User: The target is a yippee-like protein from Mesangiospermae.

Target sequence: MLRCTMILFLKLFRHGRAFLFSHAMNITVGPKEDRHLMTGLHTVADVHCVDCREVLGWKYERAYEASQKYKEGKFILEKSKIVRDNW

Starting nanobody, numbered sequentially: QVQLVESGGGLVQAGGSLRLSCAASGSISIIDYMGWYRQAPGKERELVAAIDTGDGKTYYADSVKGRFTISRDNAKNTVYLQMNSLKPEDTAVYYCAAEREVRYKYYWGQGTQVTVSS

Predicted starting complex, target first:
């Protein structure tokens, strides 16, 4: 099993089964796609580990609902895909 | 996999109330949101209400705000939709839905018919 080397900066917002981060390093950002989430329309881009290329979550490029604008520019990563180090 | 089983639909007069239930089973720990969609004949399926399974925050379509209330019983893994002050335009098949957000994965119930007569 490959172990991704990620550097995550740290603002931890809990969001369901995932964490919301303001910054992420050692990732690649895929193409933008519009997705109809339960909380409304969002433009997102899948985020991959640069080492193992596994999808870790996504970057919120745009949120069309006012209540969701706090997500823009941030990264949501699944808890199972990250290892905590000096949060 | 996640299985969703709805109940509580039926025929009701305008101004009346119904309570829908959705029991979730299977791999429910992966679910970020649960909620209700509805689809009337010839229309696209639309969100009615949703609840965050982590912090319990709720979301409603404008057309149902103040009339419908979504709630969740964590112990039973069951989500409820209390529908008050029902109108004929609320007539639709109501689907329970669960979302694993970052995988963009939805799980759907079989649907339950709600018919509101004038």
């Amino acid at each position: 099993m490959l172990r991704c080397t990620m550097i995550l900066f740290l603002k931890l917002f809990r969001h369901g089964r995932a964490f919301l981060f303001s910054h992420a390093m050692n990732i690649t950002v895929g193409p933008k796609e519009d997705r109809h989430l339960m909380t409304g329309l969002h433009t997102v881009a899948d985020v991959h580990c640069v080492d193992c290329r596994e999808v870790l979550g996504w970057k919120y490029e745009r949120a069309y609902e006012a209540s969701q604008k706090y997500k823009e520019g941030k990264f949501i990563l699944e808890k199972s895909k990250i290892v905590r180090d000096n949060w | 996999q996640v299985q969703l089983v709805e109940s509580g639909g039926g025929l009701v007069q305008a101004g009346g109330s119904l309570r829908l239930s959705c029991a979730a089973s299977g791999s429910i720990s992966i679910i970020d949101y649960m909620g209700w969609y509805r689809q009337a004949p010839g229309k696209e399926r639309e969100l009615v209400a949703a609840i965050d399974t982590g912090d319990g925050k709720t979301y409603y379509a404008d057309s149902v705000k103040g009339r419908f209330t979504i709630s969740r019983d964590n112990a039973k893994n069951t989500v409820y939709l209390q529908m008050n002050s029902l109108k004929p335009e609320d007539t639709a098949v109501y689907y329970c839905a669960a979302e694993r957000e970052v995988r963009y994965k939805y799980y759907w119930g079989q649907g339950t018919q709600v018919t509101v007569s004038s």

All structures and binding effects here are predictions, and none of these binders has been made or tested.

What do E99Q, R100L and V102G do together in CDR3?

Model: They are predicted to be harmful. In the starting design, E99 hydrogen-bonds to the backbone of target M38, R100 forms a salt bridge with target E78, and V102 rests against target I76 and E78. The variant has no reliable pose, so the responsible substitution is unclear.

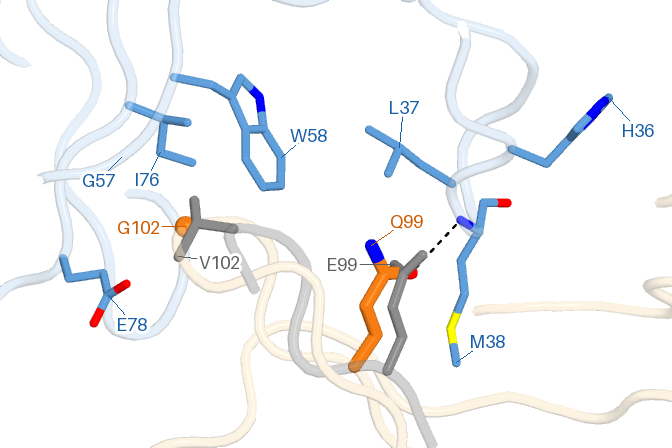
E99Q and V102G near target M38, I76 and E78, with old side chains gray, new ones orange and target residues blue. Dashes in these pictures mark polar contacts in a single prediction; the text counts only contacts that most of the models share.

User: What about E101F, in the same loop?

Model: This is predicted to be damaging. E101 hydrogen-bonds to target H15 and Y60 and pairs with target K71. No dependable pose emerges, but phenylalanine can make neither kind of bond, which probably explains the loss.

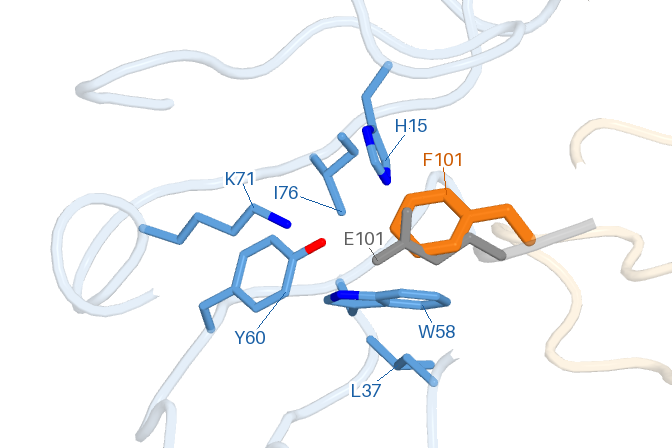
E101F beside target H15, Y60 and K71.

User: And D52W and Y59N in CDR2, with Y104F in CDR3?

Model: The combination is predicted to be harmful. Beforehand, D52 grazes target H15 and Y59 lies against target T39, while Y104 covers target R35 and L37 and hydrogen-bonds to the backbone of target H36. The variant's placement is too uncertain to show what replaces these contacts.

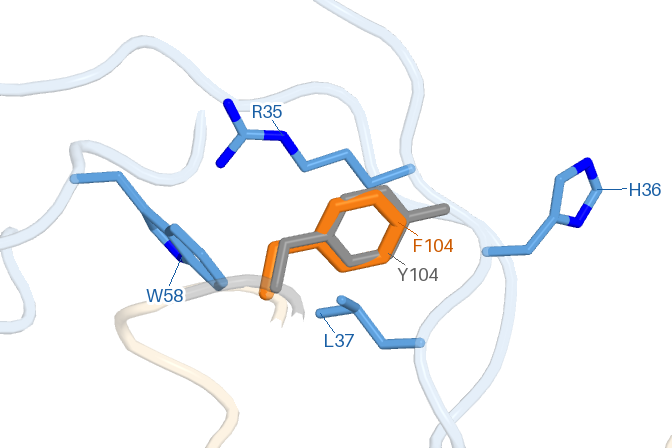
Y104F beside target R35, H36 and L37.

User: How does I31P in CDR1 fare with E99R and Y104L?

Model: This variant is predicted to be severely damaging, and it has no trustworthy pose. I31 only brushes target R17 to begin with. Reversing the charge at 99 and removing the ring at 104 disturb closer partners of target L37, though proline could also distort CDR1.

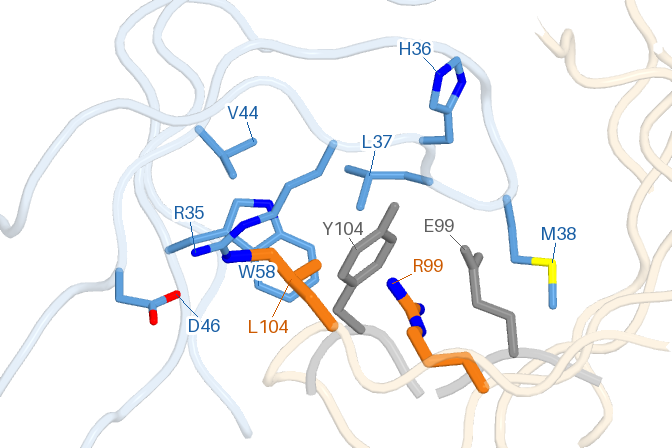
Y104L and E99R near target R35, L37 and M38.

User: What happens with D32F in CDR1, plus V102K and Y106V in CDR3?

Model: Together they are predicted to be very harmful. D32 originally hydrogen-bonds to the backbone of target R17, and Y106 to that of target H36 and M38. Lysine at 102 would also bring a charge beside the target's nonpolar I76. Without a reliable pose, these causes cannot be separated.

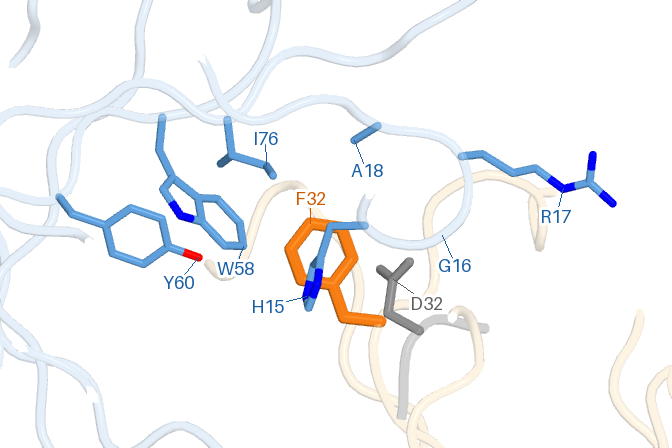
D32F near target H15, G16 and R17.

User: And G35S in CDR1 with Y59F and Y104E?

Model: These are predicted to be highly damaging. Binder G35 hardly reaches target M38, and Y59F keeps the ring that meets target T39. Glutamate in place of the ring against target L37 is therefore a plausible culprit, but the pose is uncertain and nothing isolates it.

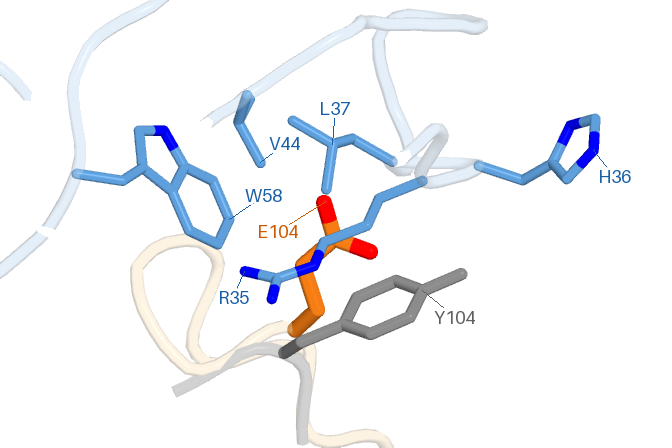
Y104E near target R35, H36 and L37, with the variant laid onto the earlier design's pose.

User: What does R100W do by itself?

Model: It is predicted to be advantageous, and this variant becomes the running best. The salt bridge to target E78 disappears, and tryptophan only skims target R17 and E78, while binder Y104 gains contact with target W58. The benefit may come from how CDR3 settles, since the tryptophan's own contacts do not explain it.

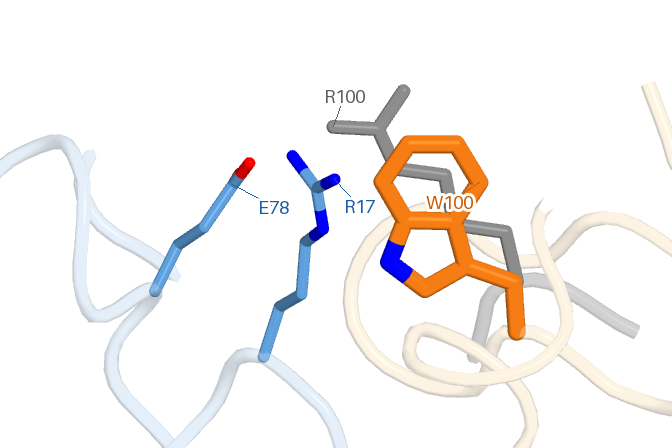
R100W near target R17 and E78.

User: With W100 in place, what about Y33L in CDR1, V102I and Y104F?

Model: The set is predicted to be harmful. L33 keeps target M38 but loses the tyrosine's contacts with target H15 and T39. I102 reaches target G57 instead of A18, and F104 gives up target W58 and the hydrogen bond to target H36. A new bond from binder D52 to target H15 apparently cannot compensate.

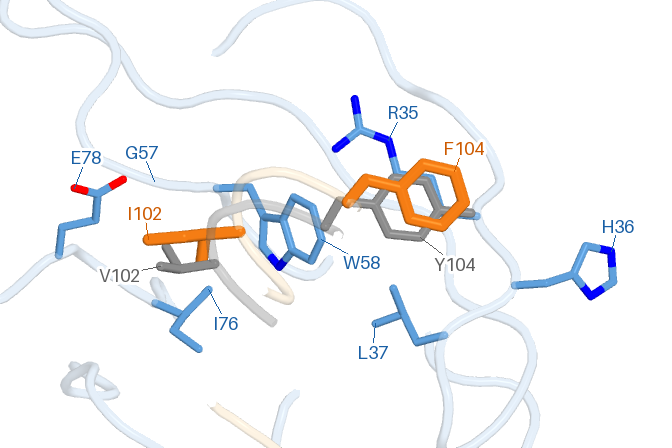
V102I and Y104F near target L37, W58, I76 and E78.

User: How about I30D and D32S in CDR1, with V102F?

Model: Against the running best, they are predicted to be damaging. D30 adds a salt bridge to target R17, S32 stays against target H15, and F102 extends to target G57. However, binder E101 loses its salt bridge to target K71, and Y104 leaves target W58. The bulky phenylalanine may shift CDR3, though it does not act alone here.

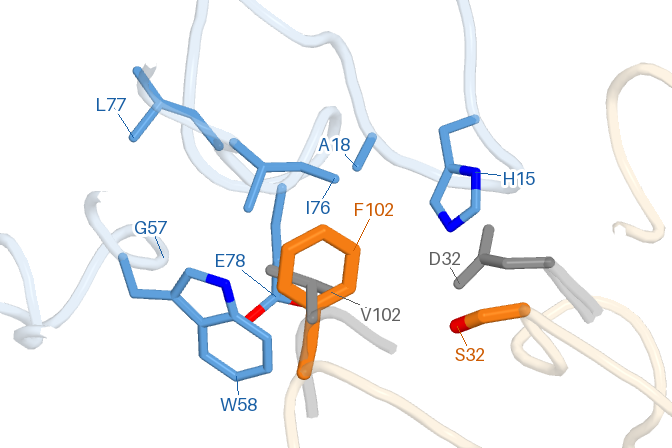
V102F and D32S near target H15, A18, G57 and I76.

User: What comes of Y104A alone?

Model: It is predicted to be very harmful. Alanine retains target W58 but loses target R35, L37 and the hydrogen bond to H36, and binder E99 also slips off target L37. A methyl group seems far too small to cover the surface that the ring does.

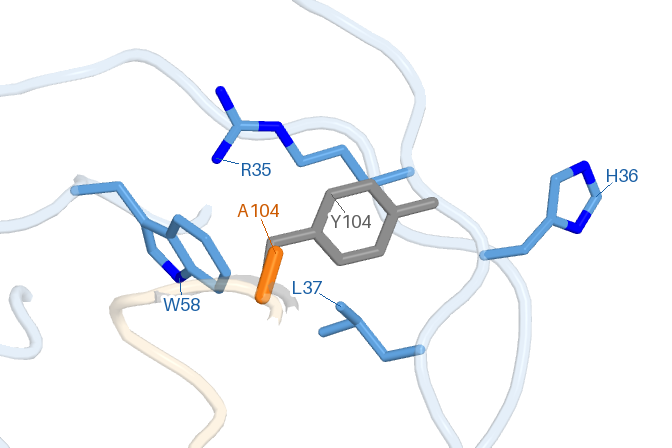
Y104A beside target R35, H36, L37 and W58.

User: And K57Y in CDR2?

Model: This substitution is predicted to be damaging. The lysine has no lasting contact with the target, and tyrosine merely brushes target S67, while binder Y59 gains a hydrogen bond to target E65. These contacts leave the decline unexplained.

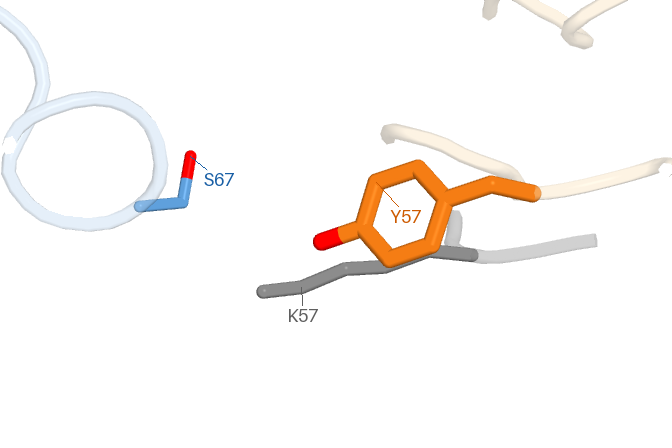
K57Y near target S67.

User: What do S29D, D32S and Y33H do in CDR1?

Model: They are predicted to be helpful, giving a new running best that also carries W100. Where serine hardly meets target R17, D29 lies against it and forms a salt bridge. S32 keeps target H15, and H33 keeps target M38 and T39 but lets go of H15. The new charge pair may outweigh the losses, including Y106's hydrogen bond to target M38, but no variant isolates it.

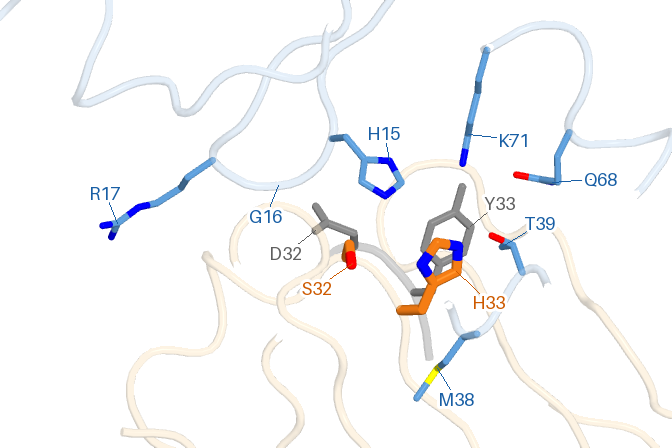
Y33H and D32S near target H15, R17, M38 and T39.

User: On that design, what about D52G, K57I and Y59L in CDR2?

Model: This group is predicted to be advantageous and joins the running best. G52 gives up a faint contact with target H15, while I57 settles against target Y70. L59 keeps target T39 and trades a hydrogen bond to target Q68 for contact with E65. Binder D55 now hydrogen-bonds to target Y70, and framework L47 meets target M38 as binder H33 leaves it. Nonpolar packing around that target tyrosine plausibly helps, though the substitutions share the credit.

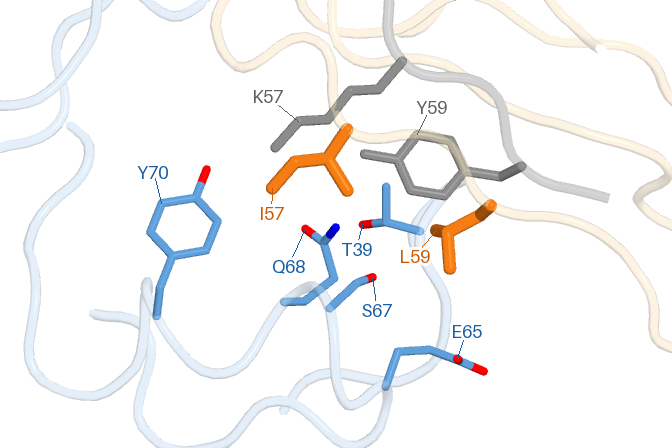
Y59L and K57I near target T39, E65, Q68 and Y70.

User: What is the effect of V102G alone?

Model: Glycine there is predicted to be harmful. Valine fits against target A18, I76 and E78, whereas glycine only grazes target W58 and E78, and neighboring binder R103 stops packing against target E78. Removing the side chain probably leaves a gap and loosens the loop.

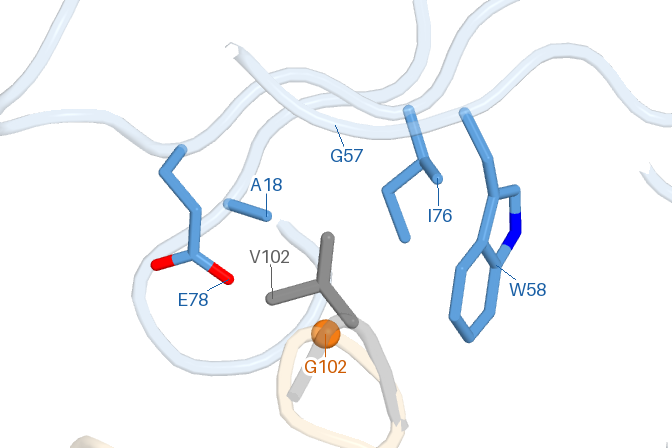
V102G near target A18, W58, I76 and E78.

User: And Y104F alone?

Model: It is predicted to be tolerated, with essentially no change, and the running best keeps tyrosine. Phenylalanine loses the hydrogen bond to the backbone of target H36 but still covers target R35 and L37. The ring thus appears to matter more than the hydroxyl, which suggests that the earlier variants containing Y104F suffer mainly from their other substitutions.

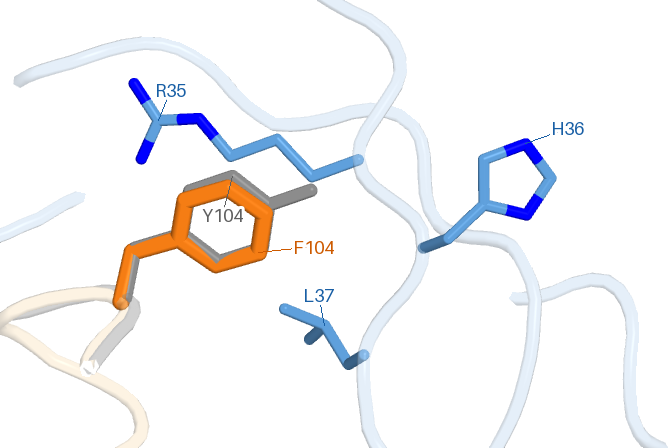
Y104F beside target R35, H36 and L37.

User: What about G54E in CDR2 with R103P and Y104S?

Model: The variant is predicted to be severely damaging. E54 gains a salt bridge to target R14, which glycine hardly reaches, but P103 loses the one to target E78. S104 gives up target R35 and H36 and only skims L37, and binder D29 loses its bonds to target R17. The missing ring fits the Y104A result, although proline may contribute.

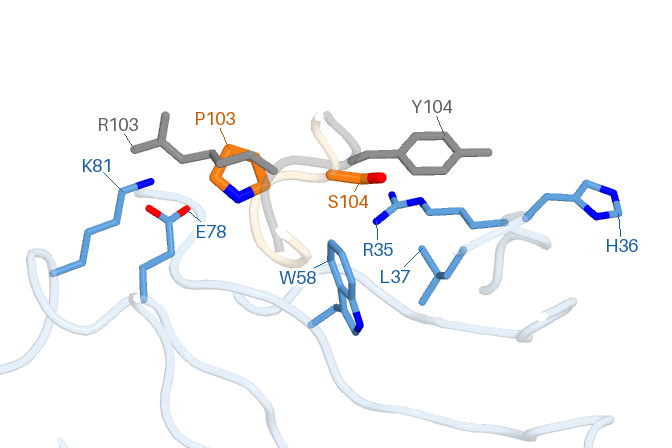
Y104S and R103P near target R35, L37, E78 and K81.

User: Which design comes out best overall?

Model: It is the one carrying S29D, D32S, Y33H, D52G, K57I, Y59L and R100W. It is predicted to be far better than the start, and its modelled interface is confident.

Final sequence: QVQLVESGGGLVQAGGSLRLSCAASGSIDIISHMGWYRQAPGKERELVAAIGTGDGITLYADSVKGRFTISRDNAKNTVYLQMNSLKPEDTAVYYCAAEWEVRYKYYWGQGTQVTVSS

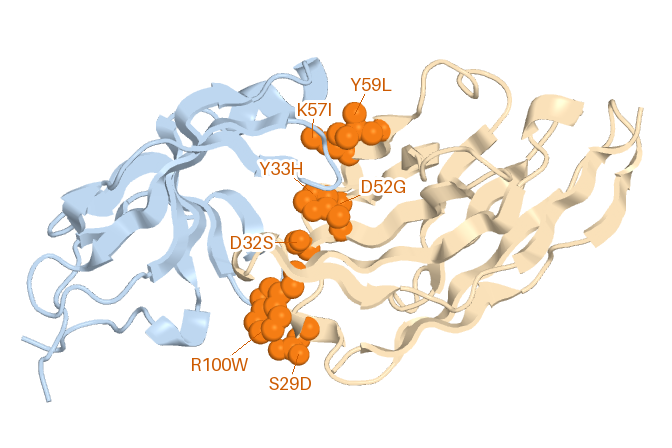
The whole final complex, with the target pale blue, the binder pale orange and side chains that differ from the start as orange spheres.

User: What does this target want from a binder?

Model: The predictions favor a CDR3 with an aromatic ring at 104 against target R35 and L37, glutamate at 101 bonding to target H15 and Y60, and valine at 102 against target A18 and I76. Tryptophan is preferred to arginine at 100. E99 against target M38 and R103 against target E78 also belong to the interface, though neither is changed alone.

Around that core, the predictions favor D29 facing target R17, together with S32 and H33. In CDR2 they favor aliphatic side chains at 57 and 59 against target Y70, T39 and E65, together with G52. The evidence for both sets comes only from grouped substitutions. Binder Y37, L47 and A50 provide a largely nonpolar seat for target M38.

The predictions argue against a small side chain at 104, phenylalanine at 101, glycine at 102 and tyrosine at 57. They also warn against counting on a new salt bridge when the same variant disturbs the CDR3 contacts.